Side-chain swaps in a nanobody against a HigB family toxin

The target is a bacterial type II toxin-antitoxin system HigB family toxin.

Target sequence: MRIFFMRIVSRKAVREATAEHPEWGASLNAWYKIAKNADWKNFADVRNSWKNSDVVGRFVVFDISHNRCRLIATIKYKWRMVYIRRVLSHAEYDEEEWQKS

Starting nanobody, numbered sequentially along the chain: EVQLQASGGGLVQPGGSLRLSCAASGINVRFWSISWYRQAPGKQREVVATIGSFGRTKYQDSVEGRFTISRDMAKNTVYLQMNSLKPEDTAVYFCNARSILDPSEKYWGQGTQVTVSS

The predicted pose of the binder on its target:
């Protein structure tokens, strides 16, 4: 049986979020380390790796840093690819949710 | 498969209380905006209360101060505590889940009847 690790696109998004919000850095890096060392075949594997996660449409959403930010990704399981699409603060996500409600 | 199971309706006298429950499976309520809607006979369905994915709440003016929306993450369930009930609150109550990440993806529960009768 072969094990393939996920490729995260991109580490730049994690670095930029960490530079703008240093207080998230440890949690974002913990997420990154878990994700890059995972072999996610489906969402059940994702949830086993990171409990506070869910599927919403074509996205997987992760709560990071005790709900201080949300990381939104698309995951191509066949190709072992994780694409980071947005990293939003609690306030940014909540305000967008409120305005669209 | 996503399911929202609404329950807790019943017959109560004016001034009484009921607690509705919306038990979710197939989604994690942490990441969804959950609303209670109601529909009285011959009327359009209207939003009553909403709890956002980070816990921010919003109420229809006619129920503010009387109704409280809350959630229990461990049970993956959203509640509507209804106090000081009036005959005008008589309706079928529905729960709904939606997310800003995919506006086309909405889920509805089956309704639970609330009847407030003197």
């Amino acid at each position: 049986m072969r094990i393939f690790f996920m490729r995260i696109v991109s580490r730049k998004a994690v670095r930029e979020a960490t530079a703008e919000h240093p207080e998230w850095g440890a949690s974002l890096n913990a997420w990154y380390k878990i994700a890059k060392n995972a072999d996610w075949k489906n969402f059940a594997d994702v949830r086993n790796s990171w409990k506070n996660s869910d599927v919403v449409g074509r996205f997987v959403v992760f709560d990071i840093s005790h709900n201080r930010c949300r990381l939104i990704a698309t995951i191509k399981y066949k190709w072992r690819m994780v694409y980071i699409r947005r990293v939003l603060s609690h306030a940014e996500y909540d305000e967008e949710e409120w305005q669209k409600s | 498969e996503v399911q929202l199971q609404a329950s807790g309706g019943g017959l109560v006298q004016p001034g009484g209380s009921l607690r509705l429950s919306c038990a979710a499976s197939g989604i994690n309520v942490r990441f969804w905006s959950i609303s209670w809607y109601r529909q009285a006979p011959g009327k359009q369905r209207e939003v009553v209360a909403t709890i956002g994915s980070f816990g921010r709440t919003k109420y229809q003016d006619s129920v503010e101060g009387r109704f409280t929306i809350s959630r229990d993450m461990a049970k993956n369930t959203v509640y509507l505590q209804m106090n000081s009930l009036k005959p005008e609150d008589t309706a079928v109550y529905f729960c709904n889940a939606r997310s800003i990440l995919d506006p086309s993806e909405k889920y509805w529960g089956q309704g639970t009847q609330v009847t407030v009768s003197s």

All structures and binding outcomes here are computed, and none has been checked by experiment.

1. The starting nanobody is the first template, meaning the best design so far. What does F54→A/S99→G, in CDR2 and CDR3, do to it? Prediction: Computed binding goes down, so the template stays. The binder's F54 ring lies against target N67, R70, H90 and Y93. Alanine keeps the last two, adding D94 and a backbone hydrogen bond to H90, but no longer reaches N67 or R70. Binder position 99 has little contact either way. The lost ring is a plausible cause, though the swaps are not separated.

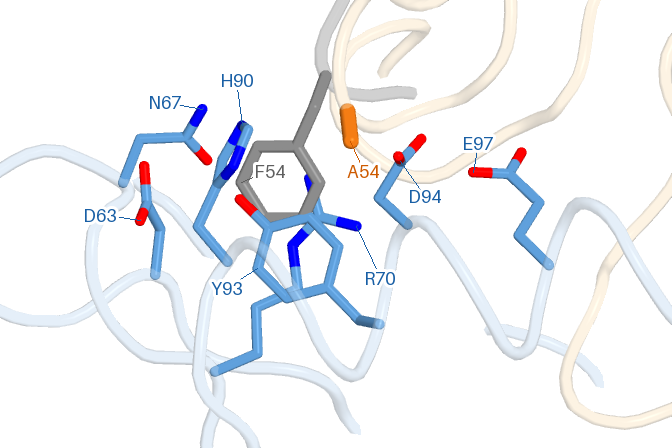
F54→A near target N67, R70, H90 and Y93, with the old side chain gray, the new one orange and target residues blue. In every panel, a dashed line is a polar contact in that particular model; the text goes by what most predictions agree on, which may be fewer bonds.

2. How does the CDR3 swap I100→H fare? Prediction: This candidate is predicted to bind better and becomes the template. Histidine touches the same helical target residues as isoleucine: Y93, E96, E97 and K100. A polar ring may suit these mostly charged neighbors better than a hydrocarbon does. Elsewhere, binder K58 gains a hydrogen bond to target S101, while binder R30 loses one to target N67.

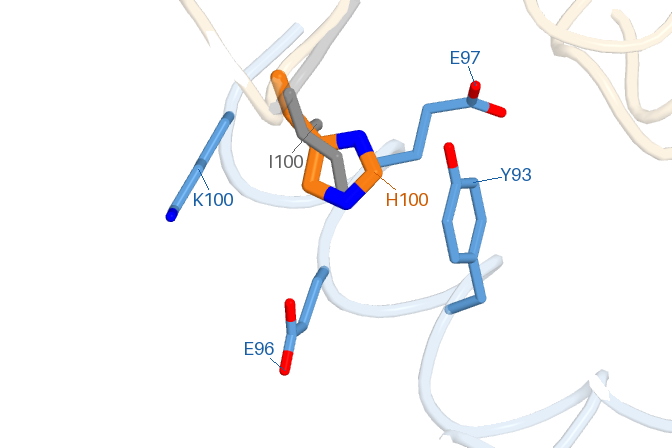
I100→H among target Y93, E96, E97 and K100.

3. What follows from T57→I/E105→A, in CDR2 and CDR3? Prediction: Predicted binding is improved, and both swaps are carried forward. Binder position 57 only grazes target W98 before and after. At 105, glutamate rests on target G57, whereas alanine sits against the nonpolar V56. Binder L101 and D102 also gain contact with target F59, and D102 hydrogen-bonds to the target's R58 backbone. CDR3 seems to seat more closely, but neither swap can be credited alone.

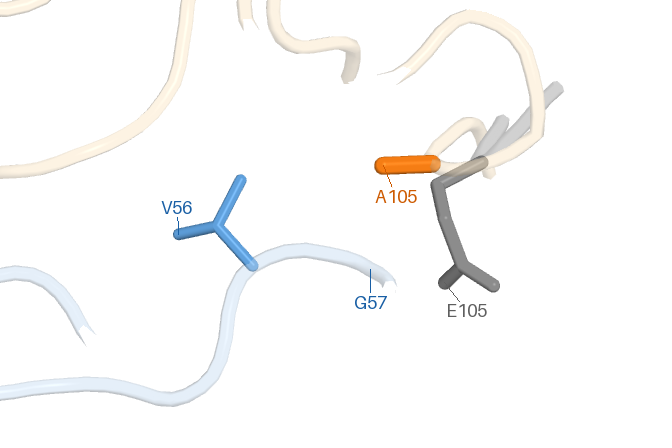
E105→A beside target V56 and G57.

4. What is the effect of S33→D in CDR1 together with F54→L/R56→L in CDR2? Prediction: Predicted binding is much weaker, and the template stands. Binder S33 touches target E97, so aspartate there brings two negative charges together. Leucine at 54 loses target N67. Binder R56 forms salt bridges with target D94 and E95 and leans on W98, while its replacement finds no lasting partner. All three could contribute, and two run against the charge of this acidic helix.

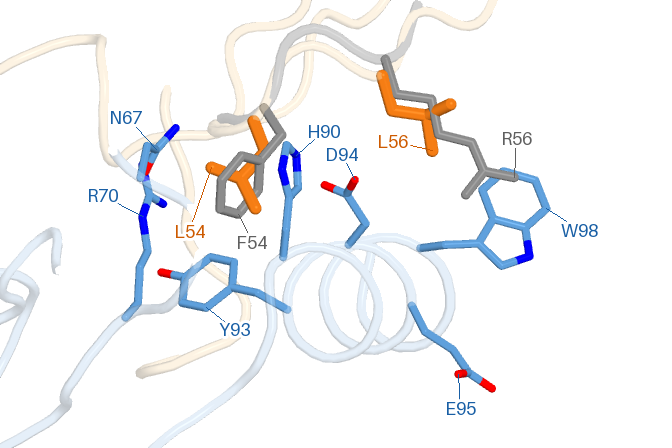
F54→L and R56→L near target N67, R70, D94, E95 and W98.

5. What happens with W32→Y/R56→K/L101→I, one swap in each CDR? Prediction: The predicted effect is negative, so none is kept. Tyrosine still touches target V56 but lacks tryptophan's hydrogen bond to target D54. Lysine stays on target W98 yet, despite its charge, makes neither of arginine's salt bridges. Isoleucine retains target F59, I72 and Y93 but loses V56. Each chemically similar replacement gives something up, and their shares of the loss are unknown.

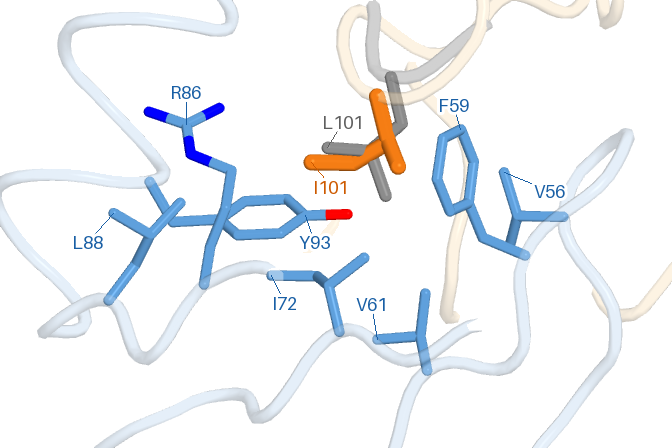
L101→I among target V56, F59, I72 and Y93.

6. What does R56→Y do by itself? Prediction: Predicted binding is reduced, and arginine stays. Tyrosine keeps the contact with target W98, adds one with E97 and hydrogen-bonds to the E97 backbone. The salt bridges to target D94 and E95 disappear, suggesting that charge pairing is worth more here than the ring's new contacts.

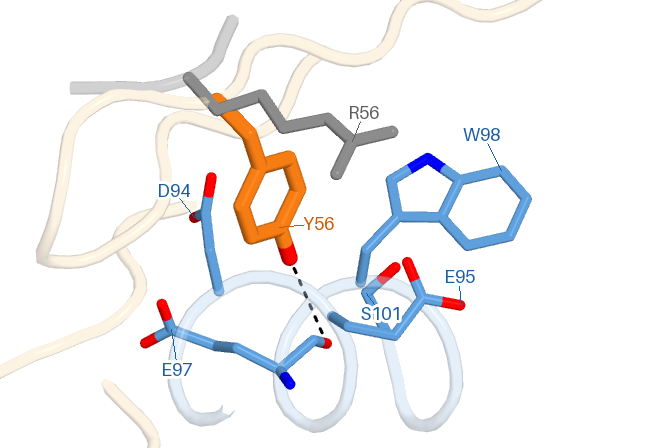
R56→Y near target D94, E95, E97 and W98.

7. How does the template respond to D102→G in CDR3? Prediction: The candidate is predicted to bind worse and is set aside. Aspartate lies against target G57 and F59 and hydrogen-bonds to the backbone of R58. Glycine holds none of these, and binder A105 also loses target V56. The aspartate probably anchors this stretch of CDR3 to the target's loop.

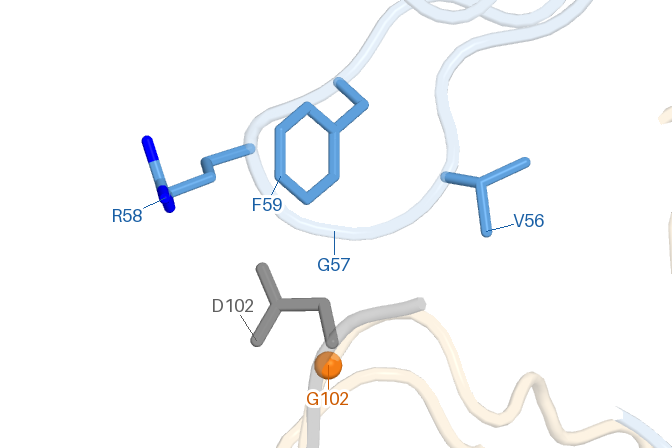
D102→G beside target V56, G57, R58 and F59.

8. What comes of the CDR1 pair N28→Q/W32→F? Prediction: Predicted binding is essentially unchanged, and the template is retained. Glutamine preserves the binder's backbone hydrogen bond to target D54 and adds a bond to the target's S53 backbone. Phenylalanine still covers target V56 but has no ring NH to donate to D54. The gain and loss may cancel, or both may matter little.

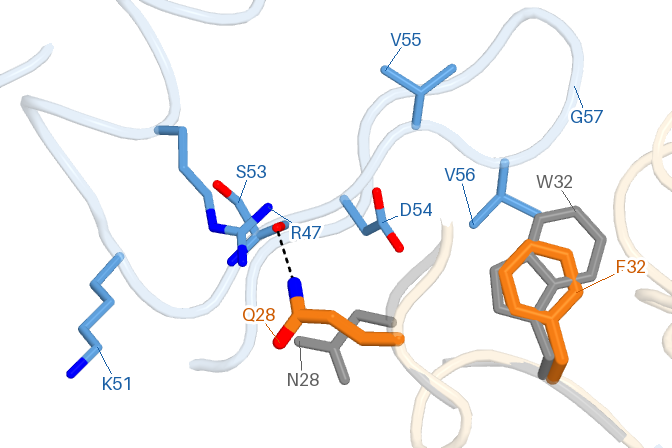
N28→Q and W32→F along target S53, D54 and V56.

9. What does S99→Y do in CDR3? Prediction: Computed binding goes down sharply, so serine remains. Serine only brushes target V56 and Y93, whereas tyrosine presses on V56, F59 and V61 and hydrogen-bonds to Y93. Meanwhile binder L101 loses target Y93, W32 loses its bond to target D54, and F31 loses target N52. The large ring may win its contacts by displacing well-placed neighbors.

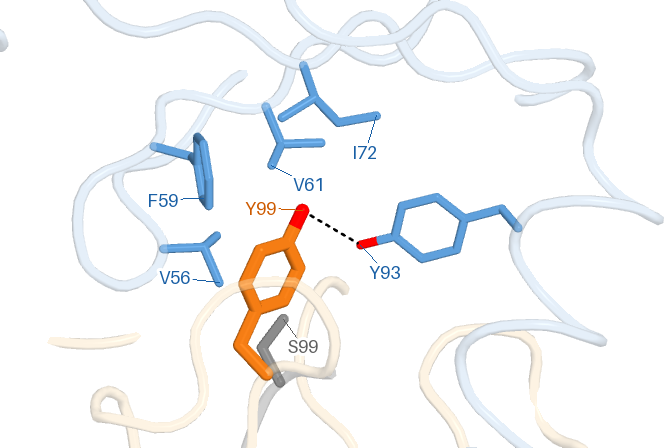
S99→Y among target V56, F59, V61 and Y93.

10. What about N28→D in CDR1 with S99→R/A105→L in CDR3? Prediction: Predicted binding is far weaker, and the candidate is dropped. It cannot be placed reliably on the target, so its contacts offer no explanation. Judging from the template, aspartate would put a negative charge near target D54, and the other swaps would add bulk near target V56. These remain possibilities only.

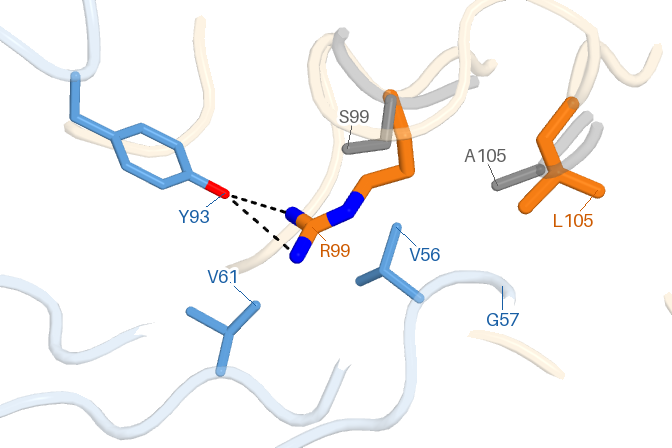
S99→R and A105→L with target V56, G57, V61 and Y93.

11. How does the combination R56→Y/H100→V fare? Prediction: The predicted effect is strongly negative, and the template holds. Tyrosine again forfeits the salt bridges to target D94 and E95. Valine touches the same four target residues as histidine, but binder L101 and D102 lose target F59, and D102 loses its bond to target R58. Since R56→Y alone costs less on this template, valine probably adds to the loss.

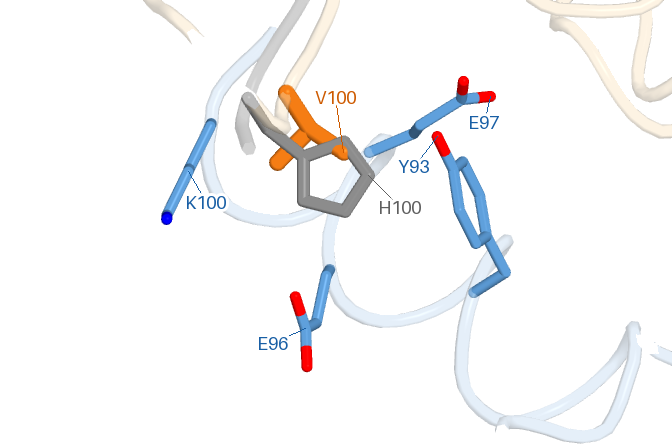
H100→V among target Y93, E96, E97 and K100.

12. What results from N28→Q/R30→S in CDR1 with R98→K at the base of CDR3? Prediction: Predicted binding is stronger, and all three swaps enter the template. Glutamine again bonds to the target's S53 backbone, with the backbone bond to D54 intact. Serine gives up arginine's salt bridge to target D63 but keeps the backbone hydrogen bond to target R70. Neither residue at binder 98 has a persistent target contact. Removing a positive charge near target R70 might help, but the contacts do not settle which swap matters.

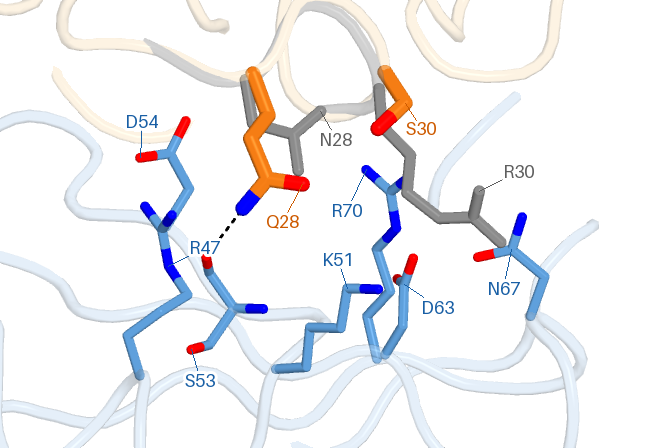
N28→Q and R30→S near target S53, D54, D63 and R70.

13. What is the effect of G52→E in CDR2? Prediction: Predicted binding is greatly reduced, so glycine stays. Glycine scarcely meets target E97, while glutamate places a negative charge close to target D94. Binder S53 shifts toward target Y93 and D94, losing both hydrogen bonds to E97, and binder R56 loses its D94 salt bridge. Repulsion and added bulk probably disturb the loop together.

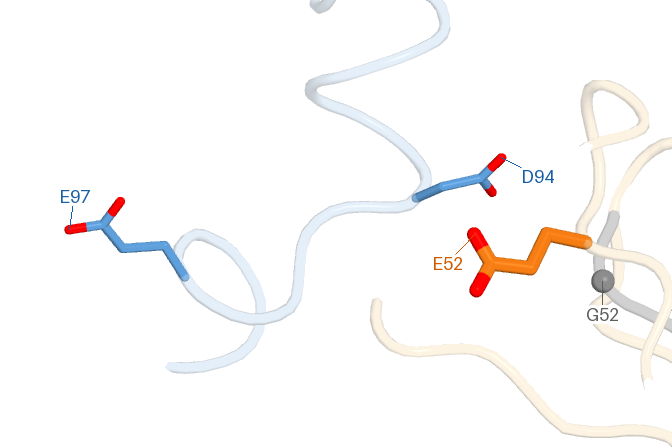
G52→E near target D94 and E97.

14. What does the CDR3 pair H100→I/L101→F do? Prediction: This candidate is predicted to bind much worse and is not kept. Isoleucine loses target Y93. Phenylalanine keeps target F59, I72 and Y93 and reaches L88, but leaves V56, as does binder A105. Reversing the favorable swap of candidate 2 likely costs something, so the loss cannot be assigned to phenylalanine alone.

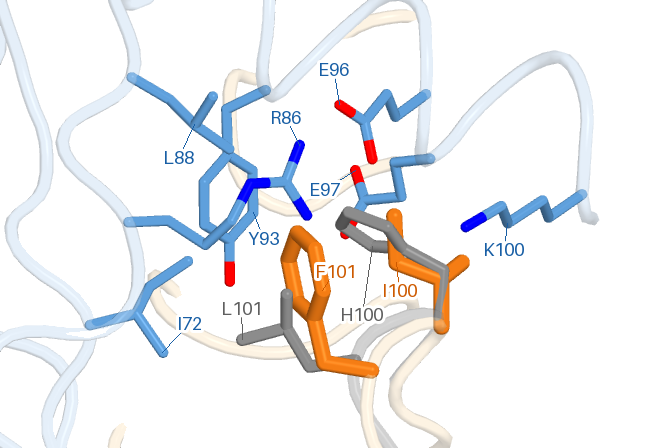
H100→I and L101→F near target I72, L88, Y93, E96, E97 and K100.

15. How does S99→M fare? Prediction: Computed binding drops steeply, leaving the template as it is. Methionine turns serine's faint touch on target V56 into a full contact, but binder S33 loses target E97 and binder D102 loses target F59. As with tyrosine, a larger side chain seems to unsettle the surrounding interface, even when it is flexible.

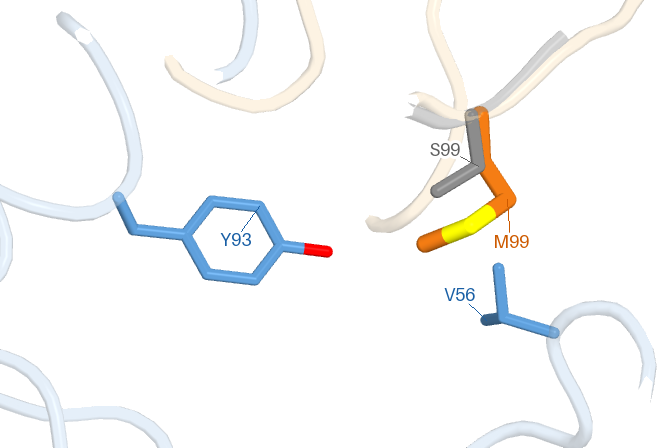
S99→M beside target V56 and Y93.

16. What does S30→N change in CDR1? Prediction: Predicted binding is about the same, and serine is retained. Both residues hydrogen-bond to target R70 through the binder's backbone, which plausibly explains why these small polar side chains are interchangeable.

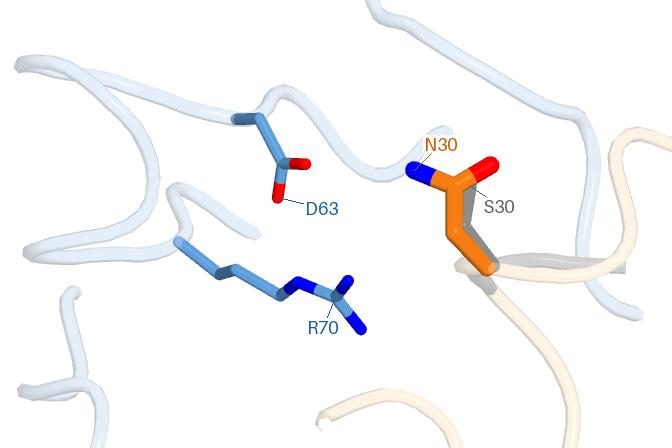
S30→N near target D63 and R70.

17. What happens with F31→K/W32→M in CDR1? Prediction: Predicted binding is weaker, and both aromatics stay. Binder F31 spreads across target N52, S53, D54, V61, D63 and R70. Lysine forms salt bridges with D54 and D63, but loses N52 and S53 and brings its charge close to R70. Methionine loses the bond to target D54 and only skims V56, while binder Q28 loses both hydrogen bonds. The new salt bridges apparently cannot offset the combined losses.

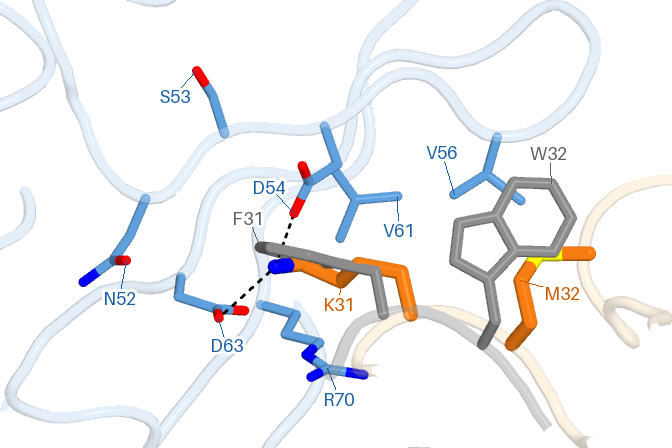
F31→K and W32→M near target N52, S53, D54, V56, V61, D63 and R70.

18. What does H100→L do? Prediction: The predicted effect is large and negative, so histidine remains. Leucine touches the same target residues, Y93, E96, E97 and K100, and the only contact lost is between binder A105 and target V56. That hardly explains the size of the drop. Together with the isoleucine and valine candidates, it suggests that this site prefers histidine's polarity or flat shape to an aliphatic side chain.

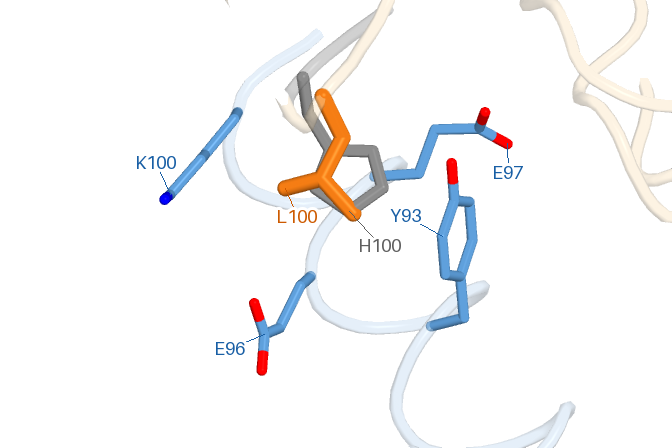
H100→L among target Y93, E96, E97 and K100.

The best design overall is candidate 12, which carries N28→Q/R30→S/T57→I/R98→K/I100→H/E105→A. It is predicted to bind far better than the starting nanobody, with a confidently modelled interface.

Final sequence: EVQLQASGGGLVQPGGSLRLSCAASGIQVSFWSISWYRQAPGKQREVVATIGSFGRIKYQDSVEGRFTISRDMAKNTVYLQMNSLKPEDTAVYFCNAKSHLDPSAKYWGQGTQVTVSS

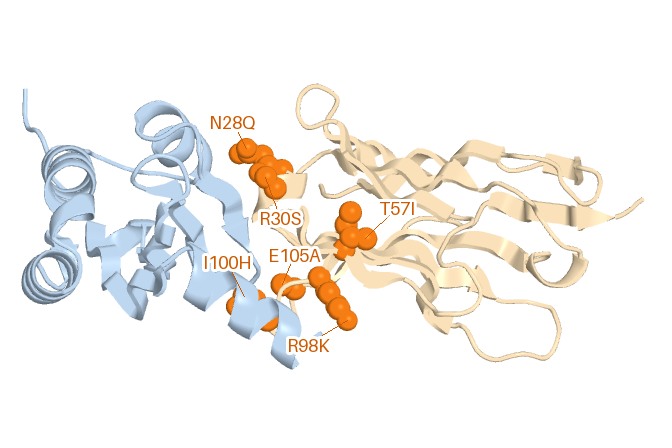
The whole final complex, with the target pale blue, the binder pale orange and the side chains that differ from the start shown as orange spheres.

Against the target's acidic helical face, the predictions favor binder R56 to pair with target D94 and E95, and binder H100 among target Y93, E96, E97 and K100. Single swaps support both choices. Binder G52 and S53 appear to maintain the fit against target E97, with the F54 ring spanning the nearby surface from target N67 to D94.

On the target's strands and loops, they favor binder D102 bonding to the target's R58 backbone, with a small serine at binder 99. Evidence from combined swaps also supports aromatic residues at binder 31 and 32, L101 against target V56, F59, I72 and Y93, and A105 beside V56. Binder Q28 and a small polar residue at 30 supply hydrogen bonds involving the backbone.

The predictions disfavor added negative charge facing target D94 or E97, bulk at binder 99, aliphatic residues at 100, and loss of the side-chain interactions at 56 or 102. New contacts tend not to improve predicted binding when they come at the expense of those their neighbors already make.